# Shaping a helical minibinder against an FHA domain

Target, an FHA domain-containing protein from Spirochaetales: MGFKYCKEGHVMDPSWKQCPVCLAPLRGWLVQLKDNLPGTVYTIHEGKSFIGSGADCEIRILDGNLSRQHAYMTIADSICSIVDLGNGALIKVNNCETVKTTLIDGDVIQLGDLSFKIKLL

Starting binder, 76 residues: SEEMIIKFLKEVIDRIKAGGMSNEEAEETIRQLFSVLFYLEDNGSDALSPILKRVTEILKIILSKILEKQKREQNQ

The site lies mostly on the target's strands. Target W29, V31, P38 and V41 form a hydrophobic patch, bordered by polar T43 and charged K117, K119 and D105. Binder helix 2 covers the patch with I30, F34 and F38, while helix 3 reaches target W29, T43 and L121.

All structures and binding outcomes here come from computational prediction, not from measurement. Each step applies its edits to the binder, starting from the best design so far.

## The edges of the patch

Step 1. Binder L37 rests against target K119, while L67 and Q70 graze target H45 and K7, respectively. What does L37→F + L67→Q + Q70→E do?

Prediction: The edits are expected to reduce affinity, and the starting design stays. The variant cannot be placed reliably on the target. A ring at 37 may crowd the target lysine, but the three edits cannot be separated.

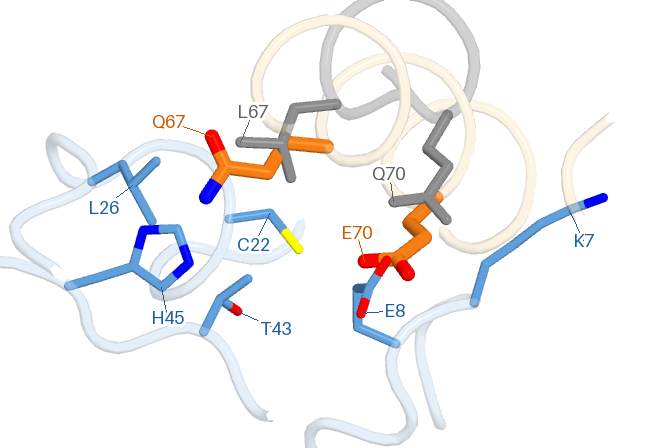
L67→Q + Q70→E with target K7 and H45; old side chains are gray, new ones orange and target residues blue. Here and below, any dashes link polar atoms that lie close in one sampled model; the description keeps to bonds found in a majority of the models.

Step 2. Binder F38 touches target V31, P38, K117 and K119, D42 brushes target K117, and E73 has no stable partner. How does F38→Y + D42→W + E73→I fare?

Prediction: This is a far poorer predicted binder, with no dependable bound structure, and it is dropped. Burying tyrosine's hydroxyl may be costly, as may replacing an acid near the target's lysines with bulky tryptophan.

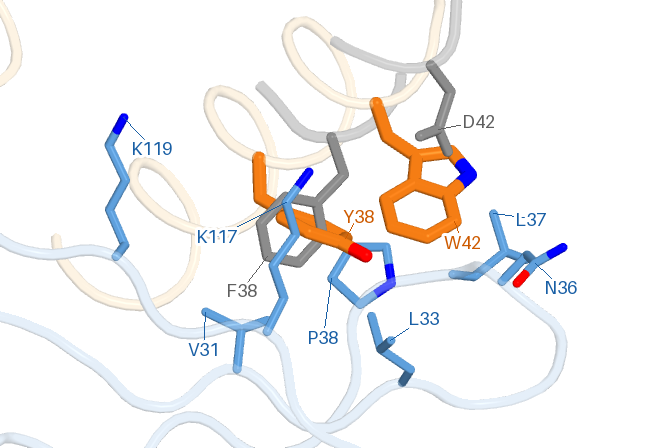
F38→Y + D42→W with target V31, P38, K117 and K119.

Step 3. Binder L67 only skims target H45, and N75 makes no lasting contact. What follows from L67→S + N75→Q?

Prediction: The predicted effect is neutral, so neither edit is kept. S67 lightly touches target K7, and binder F38 loses target K119. A large hydrophobic side chain seems unnecessary at 67.

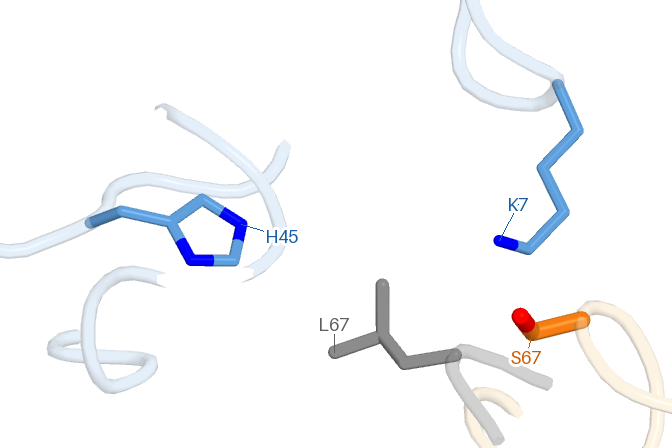
L67→S with target K7 and H45.

Step 4. Binder S35 in helix 2 lies against target P38, whereas E3 and K71 have no regular target contact. What is the effect of E3→R + S35→A + K71→R?

Prediction: The variant is inferior by the score and is set aside. Its placement is uncertain, and the contacts do not explain the loss. The missing serine hydroxyl and the more positive net charge are both possible causes.

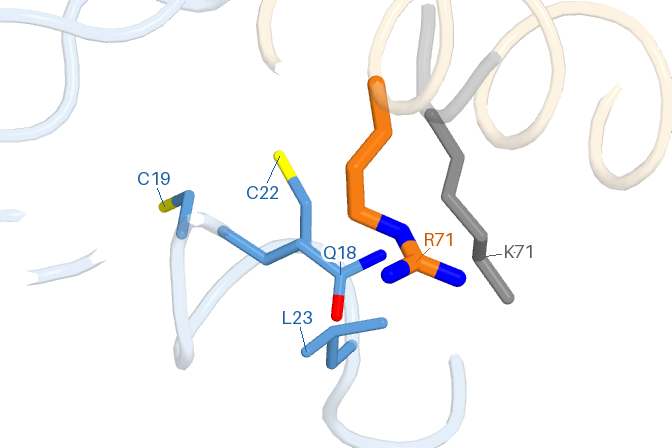
K71→R with target Q18, C19, C22 and L23.

## The hydrophobic center and its neighbors

Step 5. Binder F34 contacts target W29, V31, P38, V41 and K119. F38 shares the patch one helical turn along, and E73 is unengaged. What happens with F34→E + F38→E + E73→D?

Prediction: The predicted effect is negative, and the edits are discarded. No clear binding mode emerges. Despite the nearby target lysines, two carboxylates probably give up too much hydration when pressed against nonpolar side chains.

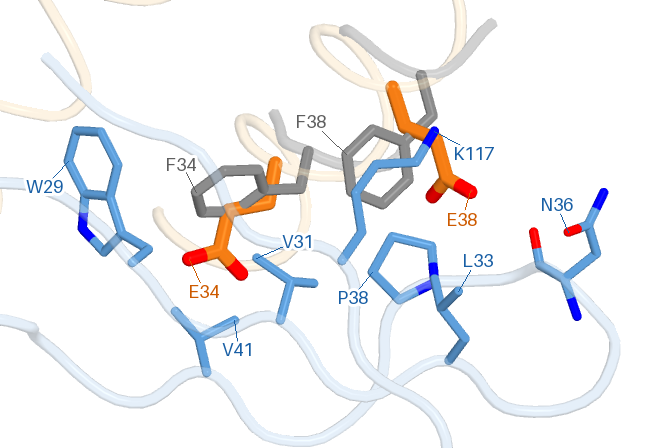
F34→E + F38→E with target W29, V31, P38 and V41.

Step 6. Binder F38 covers target V31 and P38, while in helix 3, L59 meets target W29 and K60 meets target L121. How does F38→P + L59→H + K60→Y compare?

Prediction: It is far inferior by the score, lacks a trustworthy pose and is not kept. Proline removes the ring and a backbone hydrogen bond donor, which may distort helix 2. The helix 3 edits could add to the cost.

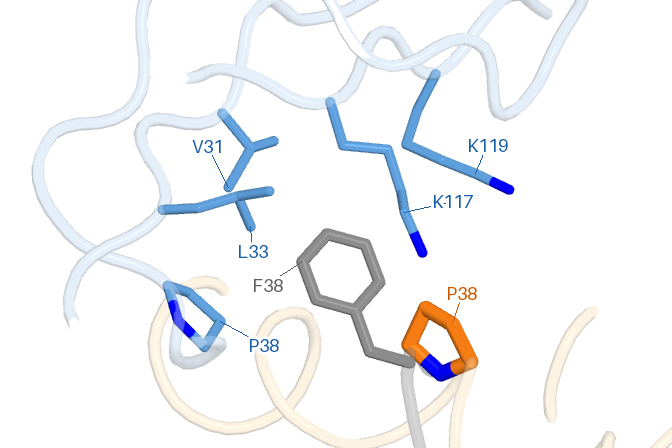
F38→P with target V31, L33, P38 and K117.

Step 7. Binder E41 forms a salt bridge with target K119, close to the like-charged target D105. Binder L59 and L63 touch target W29, and L63 also reaches target T43. What does E41→Y + L59→W + L63→V do?

Prediction: The combination is expected to reduce affinity and is dropped. Its contacts are uncertain, but tyrosine cannot keep the salt bridge, and resizing both leucines may upset the fit around target W29.

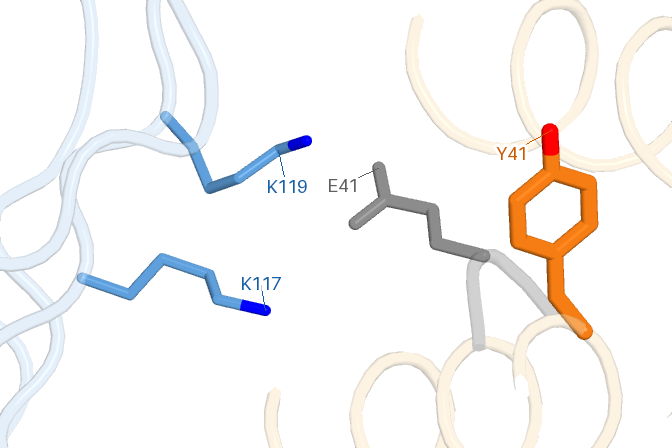
E41→Y with target K117 and K119.

Step 8. Binder F34 spans the patch from target W29 to P38, and E73 has no consistent contact. What comes of F34→P + E73→M?

Prediction: The result is a poorer predicted binder with no settled pose, so the start remains the best design so far. Proline likely covers less of the patch and strains helix 2.

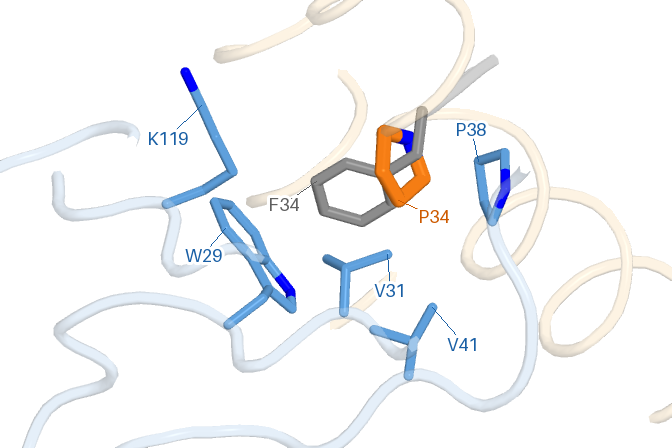
F34→P with target W29, V31, P38 and V41.

## Helix 3 and the surrounding scaffold

Step 9. Binder L59 leans on target W29, I66 has no persistent target contact, and L67 grazes target H45. How does L59→V + I66→P + L67→Y fare?

Prediction: Predicted affinity is about unchanged, and the edits are not adopted. The binder shifts, with V59 still on target W29 and neither P66 nor Y67 engaged. Binder K60 trades target L121 for L26, and binder L37 leaves target K119. This stretch of helix 3 appears forgiving, even of proline.

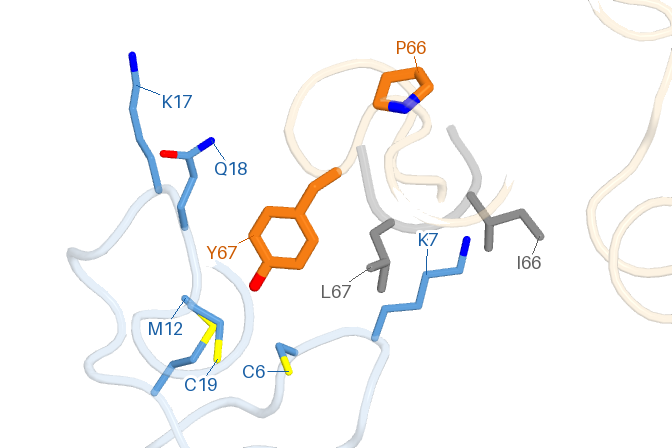
I66→P + L67→Y with target C6, K7, M12 and Q18.

Step 10. Binder A26 in helix 2 and K65 and K69 in helix 3 all lack a stable target partner. What follows from A26→L + K65→I + K69→R?

Prediction: The edits are expected to enhance affinity, and this becomes the best design so far. None of the new residues engages the target, and binder F38 loses target K119, so contacts do not explain the gain. Firmer packing within the binder is one possibility.

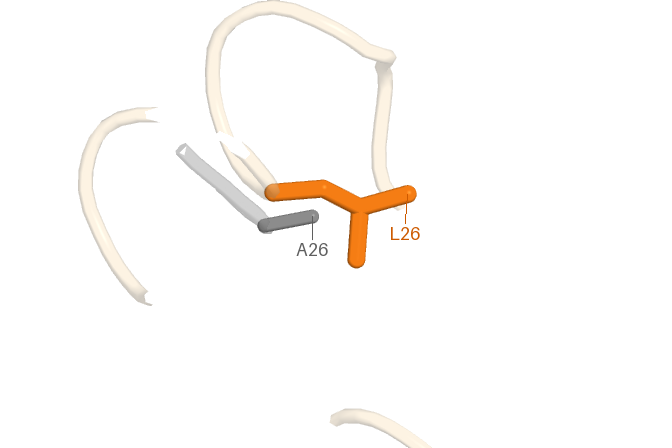
A26→L, with no target residue close enough to be drawn.

## The surface from target W29 to P38

Step 11. Binder F34 sits on target W29, V31, P38, V41 and K119, while M4 in helix 1 is outside the interface. What is the effect of M4→K + F34→M?

Prediction: The predicted effect is negative, and the pair is not kept. M34 holds the hydrophobic partners but misses target K119, and binder K60 loses target L121. The cost could lie there, or in lysine at 4 disturbing the binder's fold.

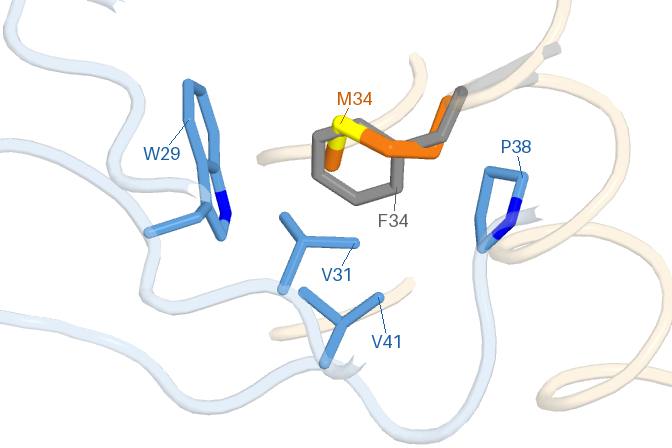
F34→M with target W29, V31, P38 and V41.

Step 12. Binder F34 covers the central patch, F38 now touches target V31, L33, P38 and K117, and E73 now forms a salt bridge with target K7. What happens with F34→V + F38→Y + E73→D?

Prediction: Affinity is expected to fall sharply, and the variant, which has no reliable pose, is discarded. Valine is short and ill suited to helices, tyrosine brings a hydroxyl to a nonpolar surface, and aspartate shortens the acid's reach. Any of these could contribute.

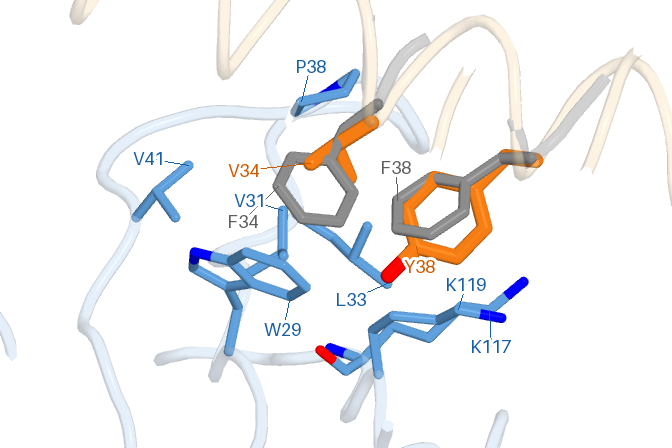
F34→V + F38→Y with target W29, V31, L33 and P38.

Step 13. Along helix 2, binder F34 lies on the patch, L37 touches target K119, and E41 pairs with that lysine's charge. How does F34→W + L37→I + E41→R compare?

Prediction: It is a much poorer predicted binder and is dropped, with its bound arrangement unresolved. Tryptophan may be too bulky at 34, and arginine may repel target K119 despite the nearby target D105.

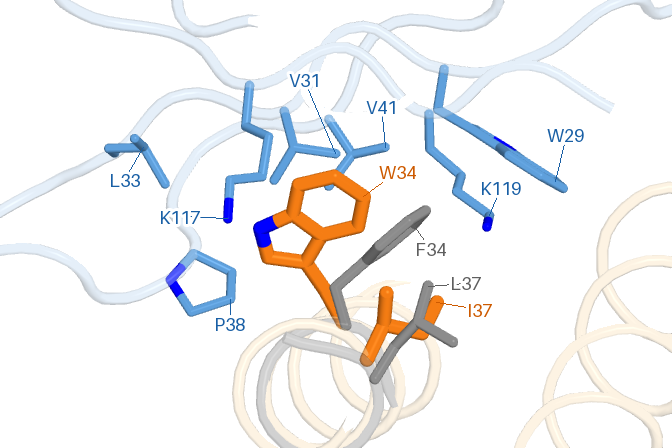
F34→W + L37→I with target W29, V31, P38 and K119.

Step 14. Binder F34 touches the hydrophobic patch and target K119, and K60 rests on target L121. What does F34→M + K60→L do?

Prediction: The pair is far superior by the score and gives the new best design so far. The pose shifts, with M34 on target W29, V31, P38 and V41, and L60 also on W29. Binder I61 gains target L26 and W29, and binder R31 hydrogen bonds to the backbone of target P38.

Leucine plausibly helps bury the target tryptophan, while flexible methionine accommodates the shift. Since F34→M accompanies a loss in step 11, K60→L or the pairing is the likelier cause, though neither edit is tested alone.

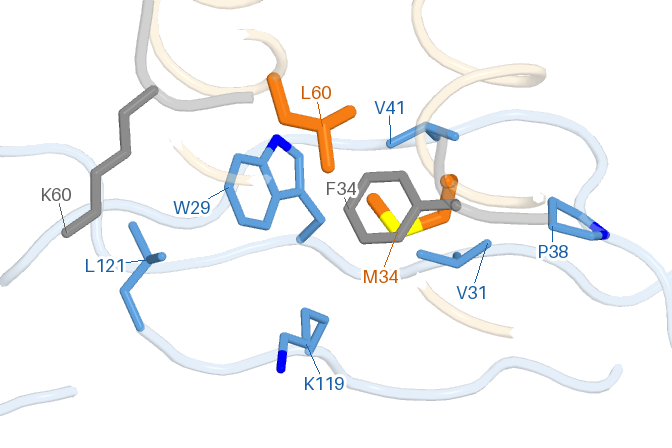
F34→M + K60→L with target W29, V31, P38, V41 and L121.

Step 15. Binder M34 and L60 share target W29, and M34 also covers target V31, P38 and V41. What comes of M34→E + L60→N?

Prediction: The predicted effect is strongly negative, so M34 and L60 stay. No convincing complex is modelled. As in step 5, the likely problem is placing side chains that prefer water on the hydrophobic center.

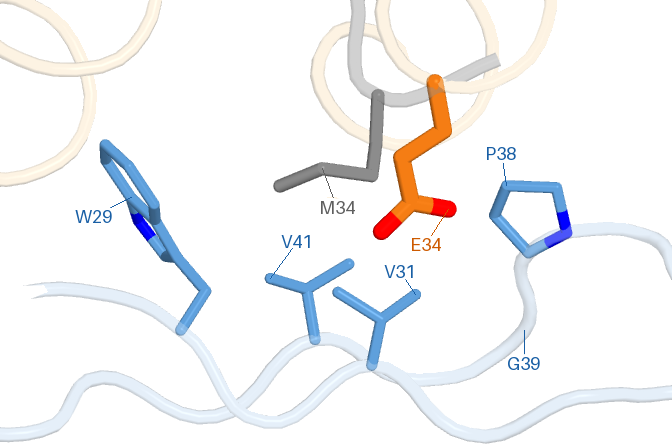
M34→E with target W29, V31, P38 and V41.

## The polar rim and adjoining packing

Step 16. In the current pose, binder S64 hydrogen bonds to target W29, while L52 and I65 make no lasting target contact. How does L52→M + S64→T + I65→Q fare?

Prediction: It is about level by the score and is not carried forward. T64 keeps the hydrogen bond and adds contact with target L26 and T43, while binder E68 stops packing against T43. The retained hydroxyl probably makes threonine a fair substitute.

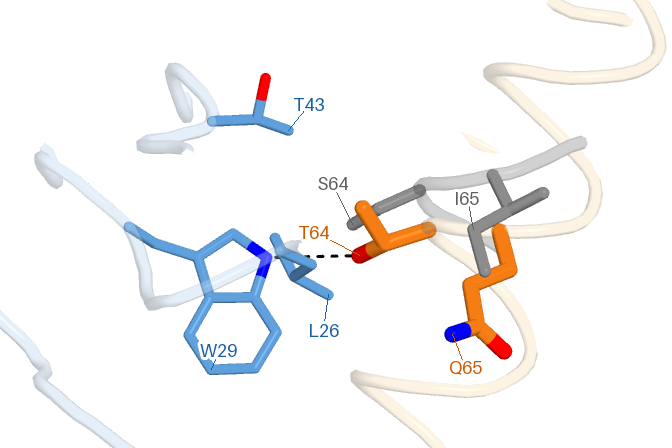
S64→T + I65→Q with target L26, W29 and T43.

Step 17. Binder F38 nestles among target V31, L33, P38 and K117, and E68 hydrogen bonds to target T43 and H45. What follows from F38→H + E68→R?

Prediction: The edits are expected to reduce affinity greatly and are discarded. In a shifted pose, H38 keeps only target P38, against which binder R31 and S35 no longer pack. R68 lies on target H45 and hydrogen bonds to the backbone of target C22 and A24. These new bonds apparently cannot offset a smaller, more polar ring at 38 and the loss of the glutamate's bonds.

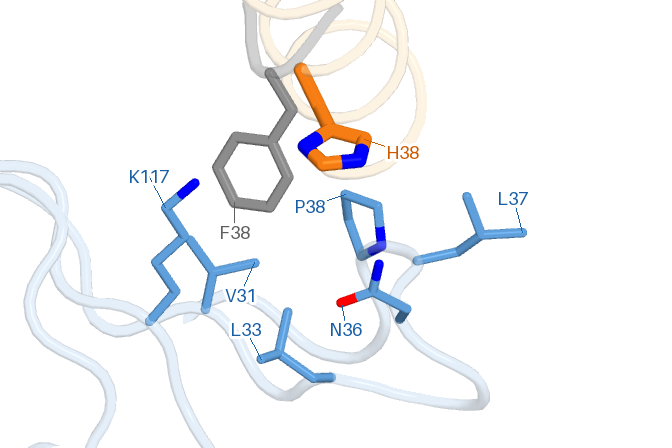
F38→H with target V31, L33, P38 and K117.

Step 18. Binder E41 forms its salt bridge with target K119 near target D105, and terminal Q76 is unengaged. What is the effect of E41→D + Q76→K?

Prediction: Computed affinity stays about the same, and the edits are not kept. D41 retains the salt bridge without the close approach to target D105, but binder R31 loses its hydrogen bond to target P38. Either acid seems to serve.

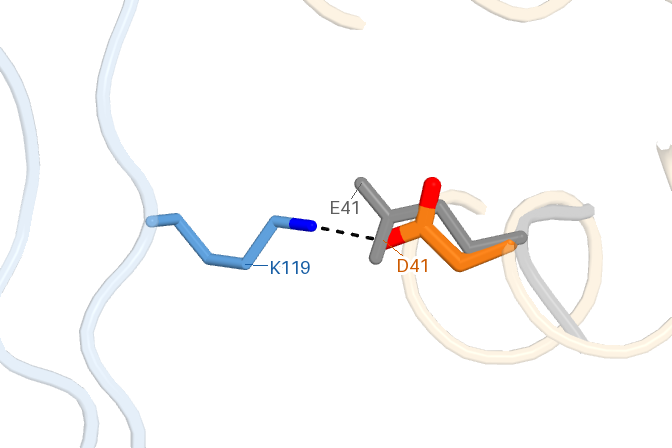
E41→D with target K119.

## The whole interface

The best design overall comes from step 14 and carries A26→L + F34→M + K60→L + K65→I + K69→R. It is a far better predicted binder than the start, with a confidently modelled interface.

Final binder: SEEMIIKFLKEVIDRIKAGGMSNEELEETIRQLMSVLFYLEDNGSDALSPILKRVTEILLIILSIILERQKREQNQ

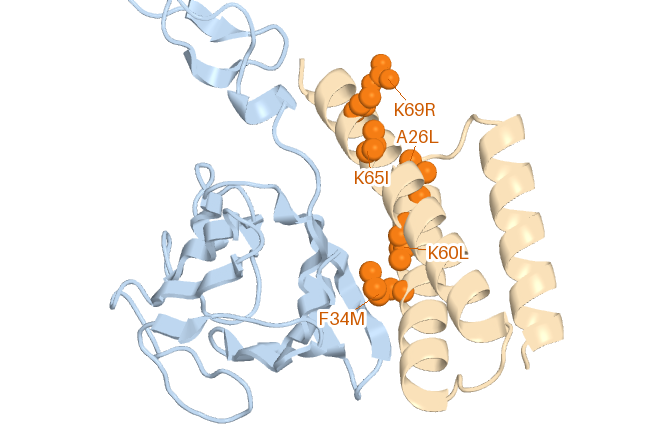
The final complex, with the target pale blue, the binder pale orange and side chains that differ from the start as orange spheres.

The predictions favor hydrophobic cover for the target's strands from both helices. On binder helix 2, I30 meets target V41, M34 spans the central patch, and F38 covers target V31, L33 and P38. On helix 3, aliphatic L60 and I61 close around target W29, with I61 also reaching target L26 and L121. Methionine at 34 is favored together with leucine at 60.

Around this center, the favored design has matched polar partners: an acid at binder 41 for target K119, serine or threonine at 64 for target W29, glutamate at 68 for target T43 and H45, and arginine at 31 for the backbone of target P38. Binder position 67 appears tolerant in the starting design.

The predictions disfavor acids or proline at binder 34 and 38, valine or tryptophan at 34, asparagine at 60, and loss of the acid at 41. Every variant that replaces F38, even with tyrosine or histidine, is a poorer predicted binder. Because all edits come in groups, these preferences for single positions remain inferences.